# Fitting a helical minibinder to MobB

How does a small protein hold on to a surface of oily helices fringed with polar groups? The site on mobilization protein MobB from Thiomonas sp. X19 offers leucines, valines and aromatic rings, interspersed with side chains that carry charge or form hydrogen bonds. A binder must cover the greasy parts closely while leaving polar groups with a partner or access to water.

Target sequence: MAKRTRIVNCKVTEQELARIRHLADAAMTTTSGYLRSVALSEDVRLRRMTALQAELRKLGGLQKHLATLHDWTPEQRRQFDCVRQTLIDTAKLVQEAVHAR

The starting design is a 93-residue minibinder that lays two helices against this site.

Starting sequence: SEELKRALKLAARQSQKRLKIFVEAIEELGEADARGDEEAGREMRRLARETLKFVEHLRRFIRLVKLVTGDEEFAREQLEELEELEAKAEAHA

Computed backbone of the complex, before any changes:
């Protein structure tokens, strides 16, 4: 089992410290344990959103490549453009979610 | 957000429609290959192999959409359809 050997510091106001201590006590854990738990929960969300972005980019790149491998009809090419735009629009929403809390 | 959830599901459905088009083309090339068109056979196998890469990433994407949206029925439905299309592409790879 990995030992915890690194320290993360942040400056907080007296009011913030009191509130953090209260929340940690309510959760029946140490202040450092509480902070680590909360921070890692947000890290999981960030990892999920980052993975969504990566897969959307890969799908876009692969379908663009596939568009070069065959003589598609004009109608099929229009559908390709529609799907590509959907992936771009969705990726923008995911990026916005990454920068939100 | 509900907007993000709708967009993710739409992206998955649209990608699935795209996959259907790829598989239809692979099957058409397979008919030409069966008639002795060697160029169609080469194109078929190349298209099928690249389509299977698309399938792999679409599967990963749908699983992530399930995790983010919580919509298990949507994901099951999409993955079942994906498996059917995957089998068709694999037959021509």
């Amino acid at each position: 089992m990995a030992k915890r050997t690194r320290i993360v510091n942040c400056k907080v106001t007296e009011q913030e410290l009191a509130r953090i201590r209260h929340l940690a006590d309510a959760a029946m854990t140490t202040t450092s344990g509480y902070l680590r738990s909360v921070a890692l929960s947000e890290d999981v969300r960030l990892r999920r959103m980052t993975a969504l972005q990566a897969e959307l980019r890969k799908l876009g790149g692969l379908q663009k490549h596939l568009a070069t491998l065959h003589d598609w009809t004009p109608e099929q090419r229009r559908q390709f453009d529609c799907v590509r735009q959907t992936l771009i629009d969705t990726a923008k929403l995911v990026q916005e979610a990454v920068h939100a809390r | 957000s509900e907007e993000l959830k709708r967009a993710l599901k739409l992206a998955a459905r649209q990608s699935q429609k795209r996959l259907k088009i790829f598989v239809e083309a692979i099957e058409e090339l397979g008919e030409a290959d069966a008639r002795g068109d060697e160029e169609a056979g080469r194109e078929m196998r190349r298209l099928a192999r690249e389509t299977l890469k698309f399938v792999e990433h679409l599967r990963r994407f749908i699983r992530l959409v399930k995790l983010v949206t919580g919509d298990e029925e949507f994901a099951r439905e999409q993955l079942e359809e994906l498996e059917e299309l995957e089998a068709k592409a694999e037959a021509h790879a």

Nothing here was measured: all structures and effects on binding are computational predictions. Each round makes an edit to the parent, the design leading at that point, and compares the two.

## Round 1: E3S

Binder E3, near the start of the first helix, rests against target L93. Shortening it to serine is expected to make little difference. S3 only grazes L93, which suggests that this peripheral contact contributes little. The parent keeps E3.

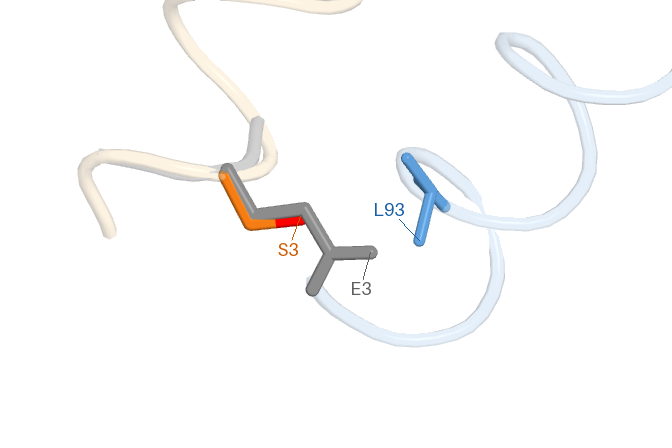
E3S beside target L93, with the old side chain in gray, the new one in orange and target residues in blue. Each close-up shows one of several predicted models, with close polar atoms joined by dashes; the text goes by what most predictions agree on, which may be fewer bonds.

## Round 2: A7I

One turn along, binder A7 sits against target T90 and hydrogen-bonds to it through the backbone. Isoleucine here is expected to hurt, so alanine stays. I7 reaches target D89, T90 and L93, but the hydrogen bond is gone. A branched side chain may prevent the close approach that alanine allows.

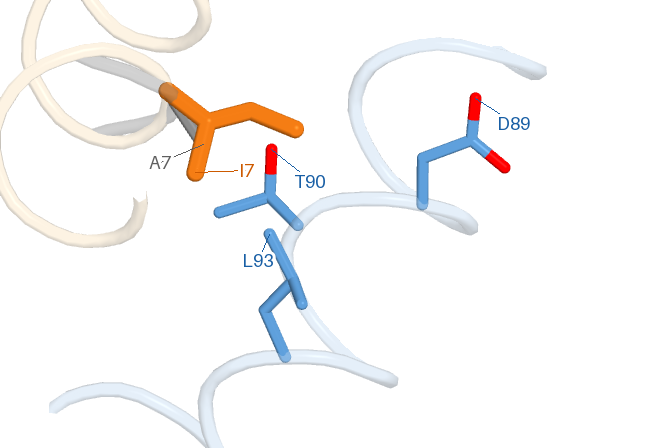
A7I with target D89, T90 and L93.

## Round 3: R46K

On the second helix, binder R46 leans on target L69. The swap to lysine is expected to hurt binding and is dropped. K46 still touches L69 and is still positive, so neither contacts nor net charge explain the loss.

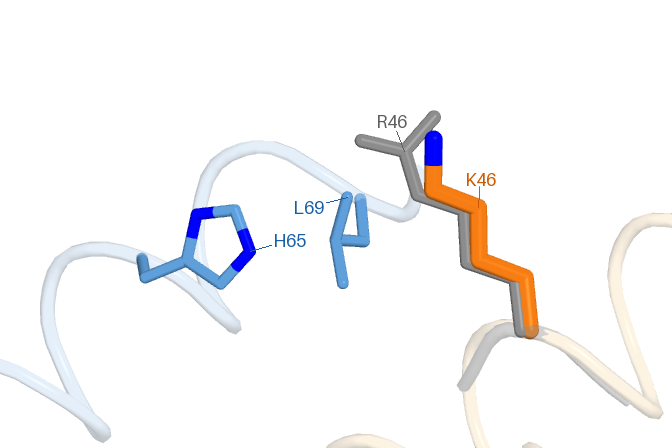
R46K near target H65 and L69.

## Round 4: L8V

Binder L8 reaches from the first helix to target L52 and T90. With the smaller valine, predicted binding is about level. V8 merely brushes L52, T90 and V94 on the target, so a snug fit seems dispensable here. With no gain, L8 remains.

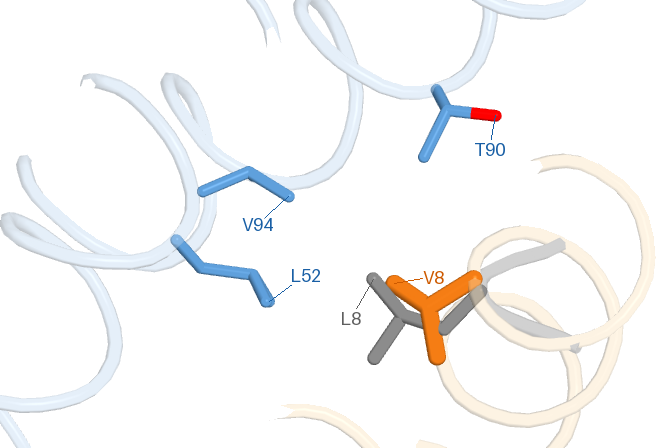
L8V among target L52, T90 and V94.

## Round 5: R46E

This edit reverses the charge of binder R46, the neighbor of target L69. It is expected to help, and the variant becomes the parent. E46 touches L69 just as arginine and lysine do, with no new salt bridge. The target sequence is rich in basic residues, so longer-range electrostatics may favor an acid over either positive side chain.

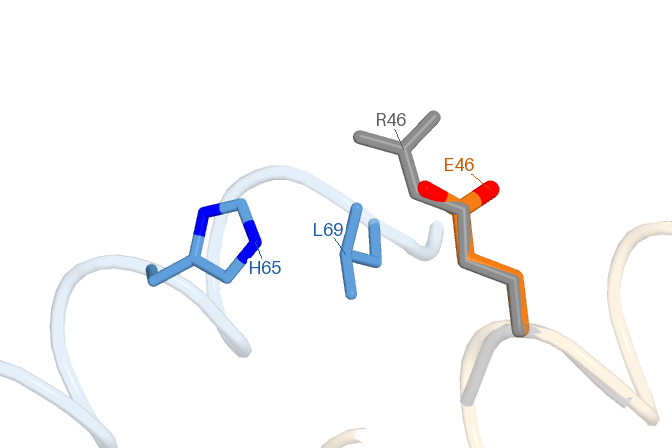
R46E near target H65 and L69.

## Round 6: F54M

The ring of binder F54, midway along the second helix, meets target L59, L62, Q63 and L66. Methionine is expected to hurt, and F54 is retained. M54 holds only Q63 and L66, while binder H57 loses target L59. Although binder S15 gains a hydrogen bond to target Q63, a thin, flexible chain probably covers this leucine patch less well than a ring.

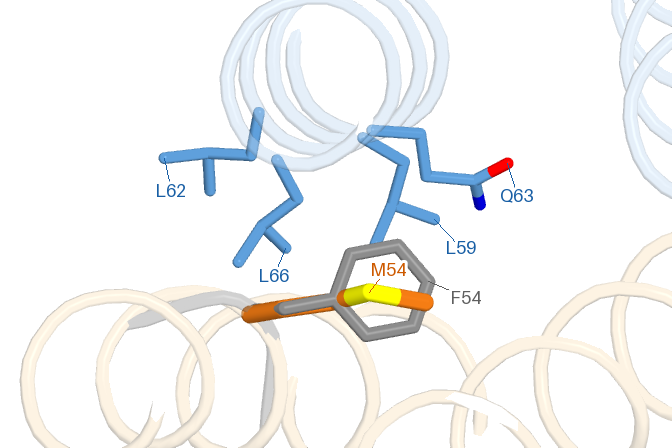
F54M against target L59, L62, Q63 and L66.

## Round 7: E50P

Binder E50 lies across target H65, L66 and L69. Proline is rejected because it is expected to hurt. P50 gives up L69, and binder L47 shifts from target W72 to H70. Proline lacks the amide hydrogen that a helix needs, so backbone distortion is a likely cause.

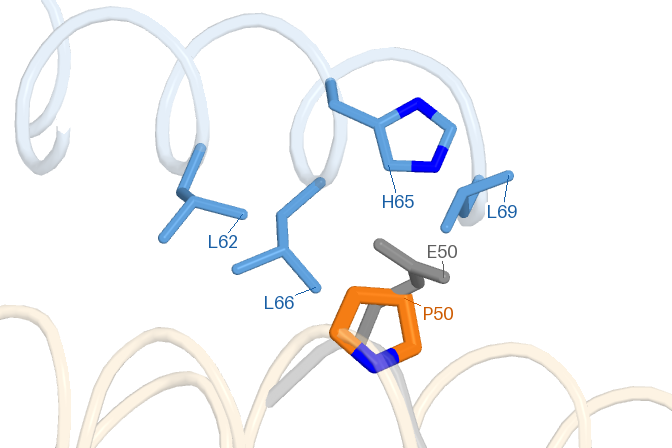
E50P with target L62, H65, L66 and L69.

## Round 8: A25F

Late in the first helix, binder A25 touches W72 in a target loop. Enlarging it to phenylalanine is expected to hurt badly, and the edit is discarded. The variant cannot be placed reliably on the target, so its contacts are unknown. Plausibly, a gap that suits a methyl group has no room for a ring.

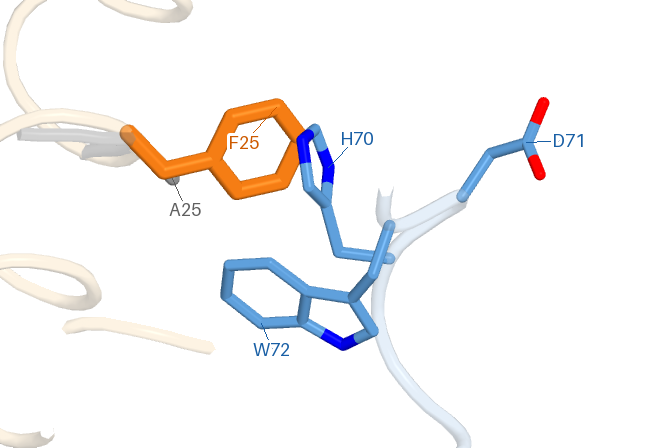
A25F laid onto the parent's pose, beside target H70, D71 and W72.

## Round 9: A11E

Binder A11 faces target T90 from the first helix. Introducing glutamate leaves expected binding essentially unchanged, and A11 stays. E11 touches target L87 and T90 and hydrogen-bonds to the L87 backbone, while binder L8 loses T90. The cost of pulling a carboxylate from water may cancel what the new contacts offer.

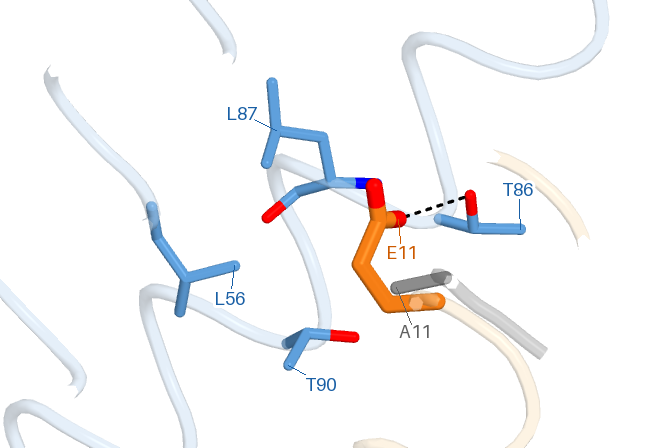
A11E with target L56, T86, L87 and T90.

## Round 10: L47F

From the second helix, binder L47 nestles against target L69 and W72. Phenylalanine is expected to hurt by a wide margin and is not adopted. F47 adds target L66, but other contacts disappear: binder E43 with target H70, E46 with L69, and H57 with L59. The larger ring seems to push its neighbors out of position.

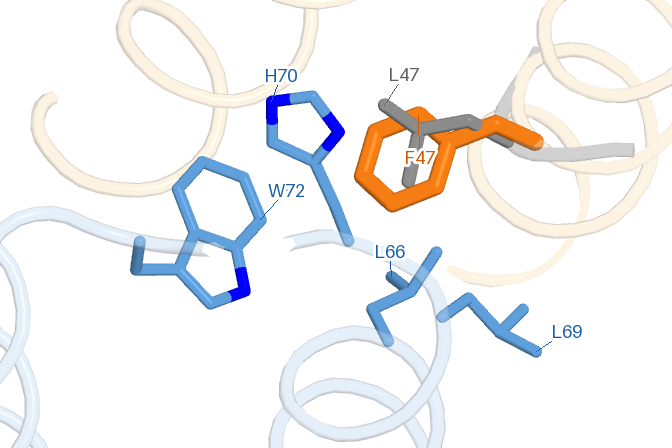
L47F among target L66, L69, H70 and W72.

## Round 11: L47A

Now the same leucine, lying against target L69 and W72, is cut back to alanine. This too is expected to hurt severely, so L47 stays. A47 loses W72 and only skims L66 and L69; binder F54 also loses target L66, and H57 loses L59. Taken with phenylalanine, this suggests a space that needs filling but tolerates little extra bulk.

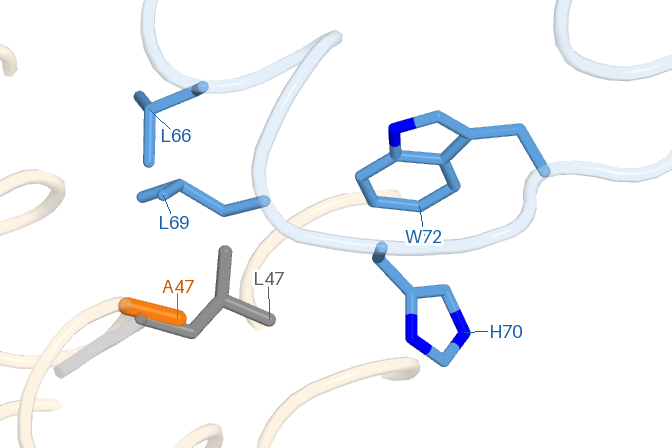
L47A among target L66, L69, H70 and W72.

## Round 12: R18A

Binder R18, in the first helix, hydrogen-bonds to the side chain and backbone of target Q63 and lies against F80 and V83. Trimming it to alanine is expected to help, and the new parent carries R18A+R46E. A18 touches only V83, so added contacts cannot explain the gain. Confining a flexible, charged arginine beside hydrophobic residues may cost more than its hydrogen bonds repay.

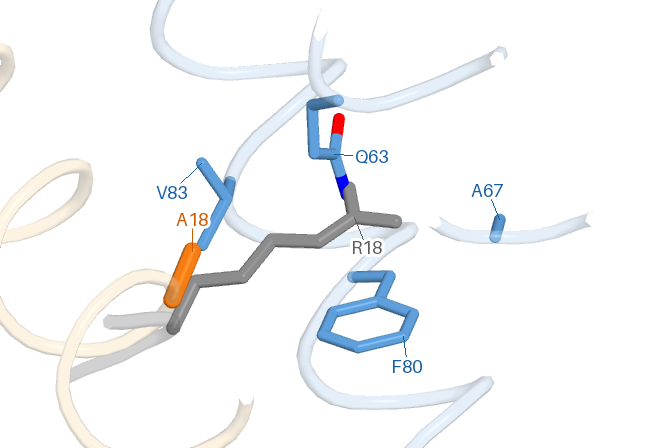
R18A with target Q63, A67, F80 and V83.

## Round 13: H57A

On the second helix, binder H57 hydrogen-bonds to target E55 and touches K58, L59 and L62. Alanine is expected neither to help nor to hurt, so histidine remains. A57 keeps K58 and L59, and binder R60 forms a salt bridge with target E55, perhaps compensating for the lost bond.

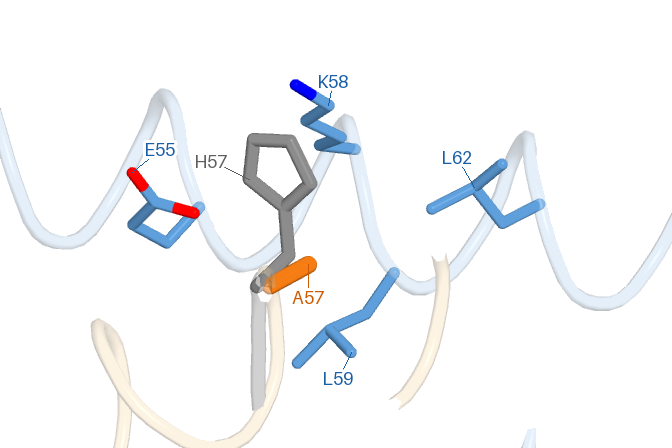
H57A with target E55, K58, L59 and L62.

## Round 14: Q14K

Binder Q14 runs from the first helix alongside target V83 and T86. Predicted binding holds steady with lysine, which is not carried forward. K14 keeps both contacts and adds target C82. Either side chain can probably rest its carbon stem on the target and leave its polar tip in water.

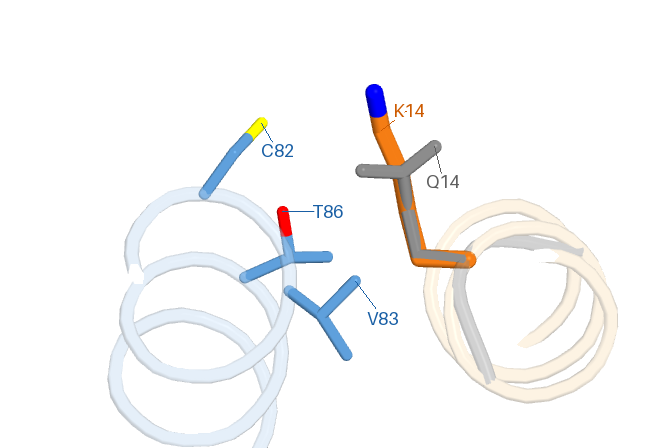
Q14K beside target C82, V83 and T86.

## Round 15: E3M

Binder E3, next to target L93, now becomes the hydrophobic methionine. No real change is expected, and E3 stays. M3 also lies against L93. Since glutamate, serine and methionine fare alike, this position is probably too exposed to matter much.

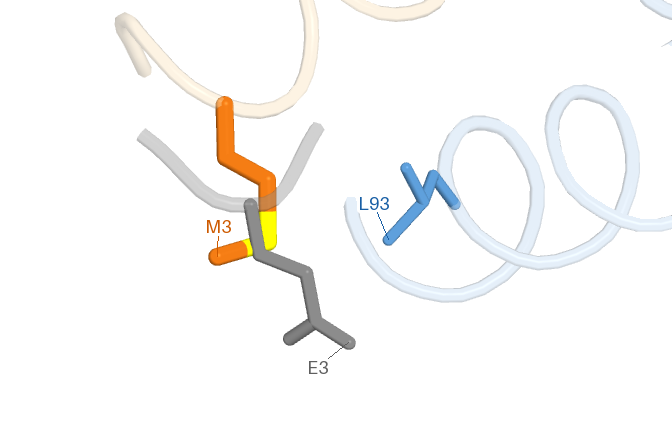
E3M beside target L93.

## Round 16: F22N

Binder F22, in the first helix, sits among target Q63, L66, W72 and F80. Replacing it with small, polar asparagine is expected to be roughly neutral, and the parent keeps F22. N22 retains L66 and W72; binder A18 picks up target F80, while V68 loses target M49. These shifts do not readily explain why the ring can be spared.

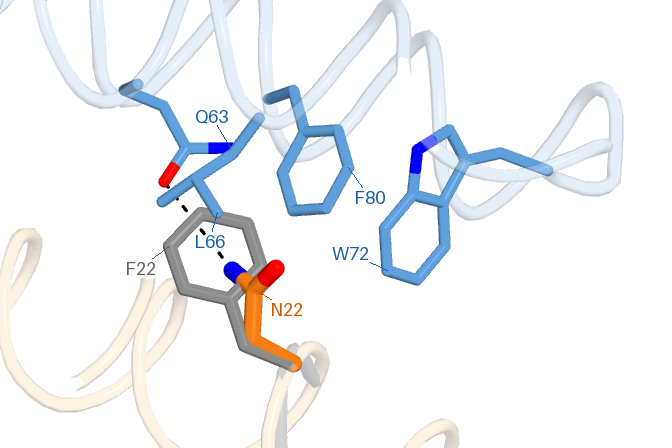
F22N among target Q63, L66, W72 and F80.

## Round 17: L4R

Near the binder's N-terminus, L4 touches target M49, L93 and V94. Arginine leaves predicted binding much the same and is not taken up. R4 trades those partners for target A97, while binder A7 settles against target T90 and F54 against Q63. Small adjustments elsewhere may absorb the loss at this edge.

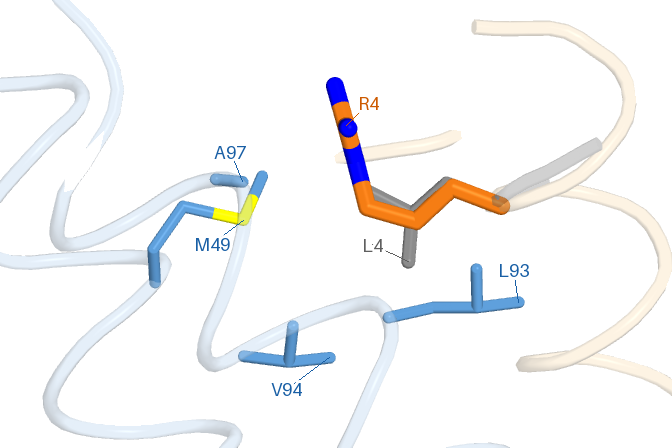
L4R with target M49, L93, V94 and A97.

## Round 18: F61P

Farther along the second helix, binder F61 covers target L52, E55, L56 and L59. Proline is expected to hurt, so F61 is kept. P61 touches only E55. Binder L4 and V68 lose target M49 and R60 loses E55, although A7 gains target T90 and L64 gains R48. Lost leucine coverage and a disturbed helix could both contribute, and this edit cannot separate them.

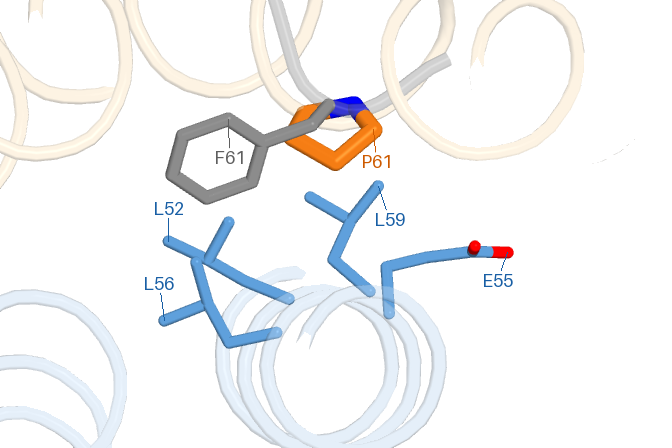
F61P against target L52, E55, L56 and L59.

## What MobB wants from a binder

The best design overall is R18A+R46E. Its interface is modelled with confidence, and it is predicted to bind far better than the starting design.

Final sequence: SEELKRALKLAARQSQKALKIFVEAIEELGEADARGDEEAGREMRELARETLKFVEHLRRFIRLVKLVTGDEEFAREQLEELEELEAKAEAHA

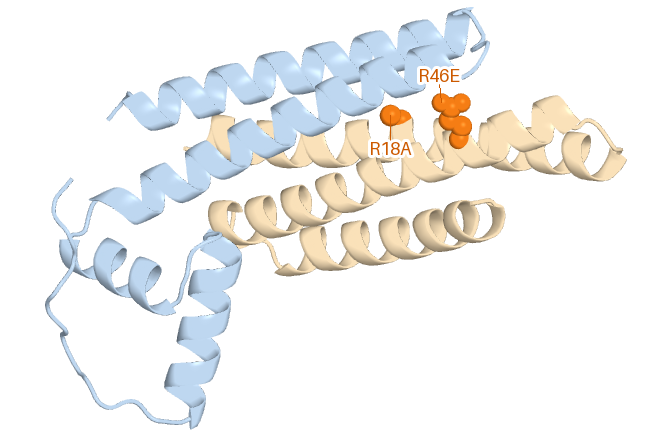
The final complex, with the target in pale blue, the binder in pale orange and the side chains changed from the start as orange spheres.

The predictions favor a hydrophobic stripe along the binder's second helix: leucine at 47 against target L69 and W72, with phenylalanines at 54 and 61 covering the target's leucines from L52 to L66. Position 47 suffers greatly with either phenylalanine or alanine. Proline is best avoided at binder positions 50 and 61.

On the binder's first helix, the predictions favor alanine at 7, facing target T90, and at 25, facing target W72, where bulkier replacements are expected to hurt. They also prefer alanine to arginine at binder position 18, despite arginine's hydrogen bonds, and glutamate to either arginine or lysine at 46.

Binder positions 3, 4, 8, 11, 14, 22 and 57 tolerate the individual edits tried, without predicted gain. Overall, the modelled site favors side chains sized to the space available and less positive charge at 18 and 46, while extra contacts alone are a poor guide.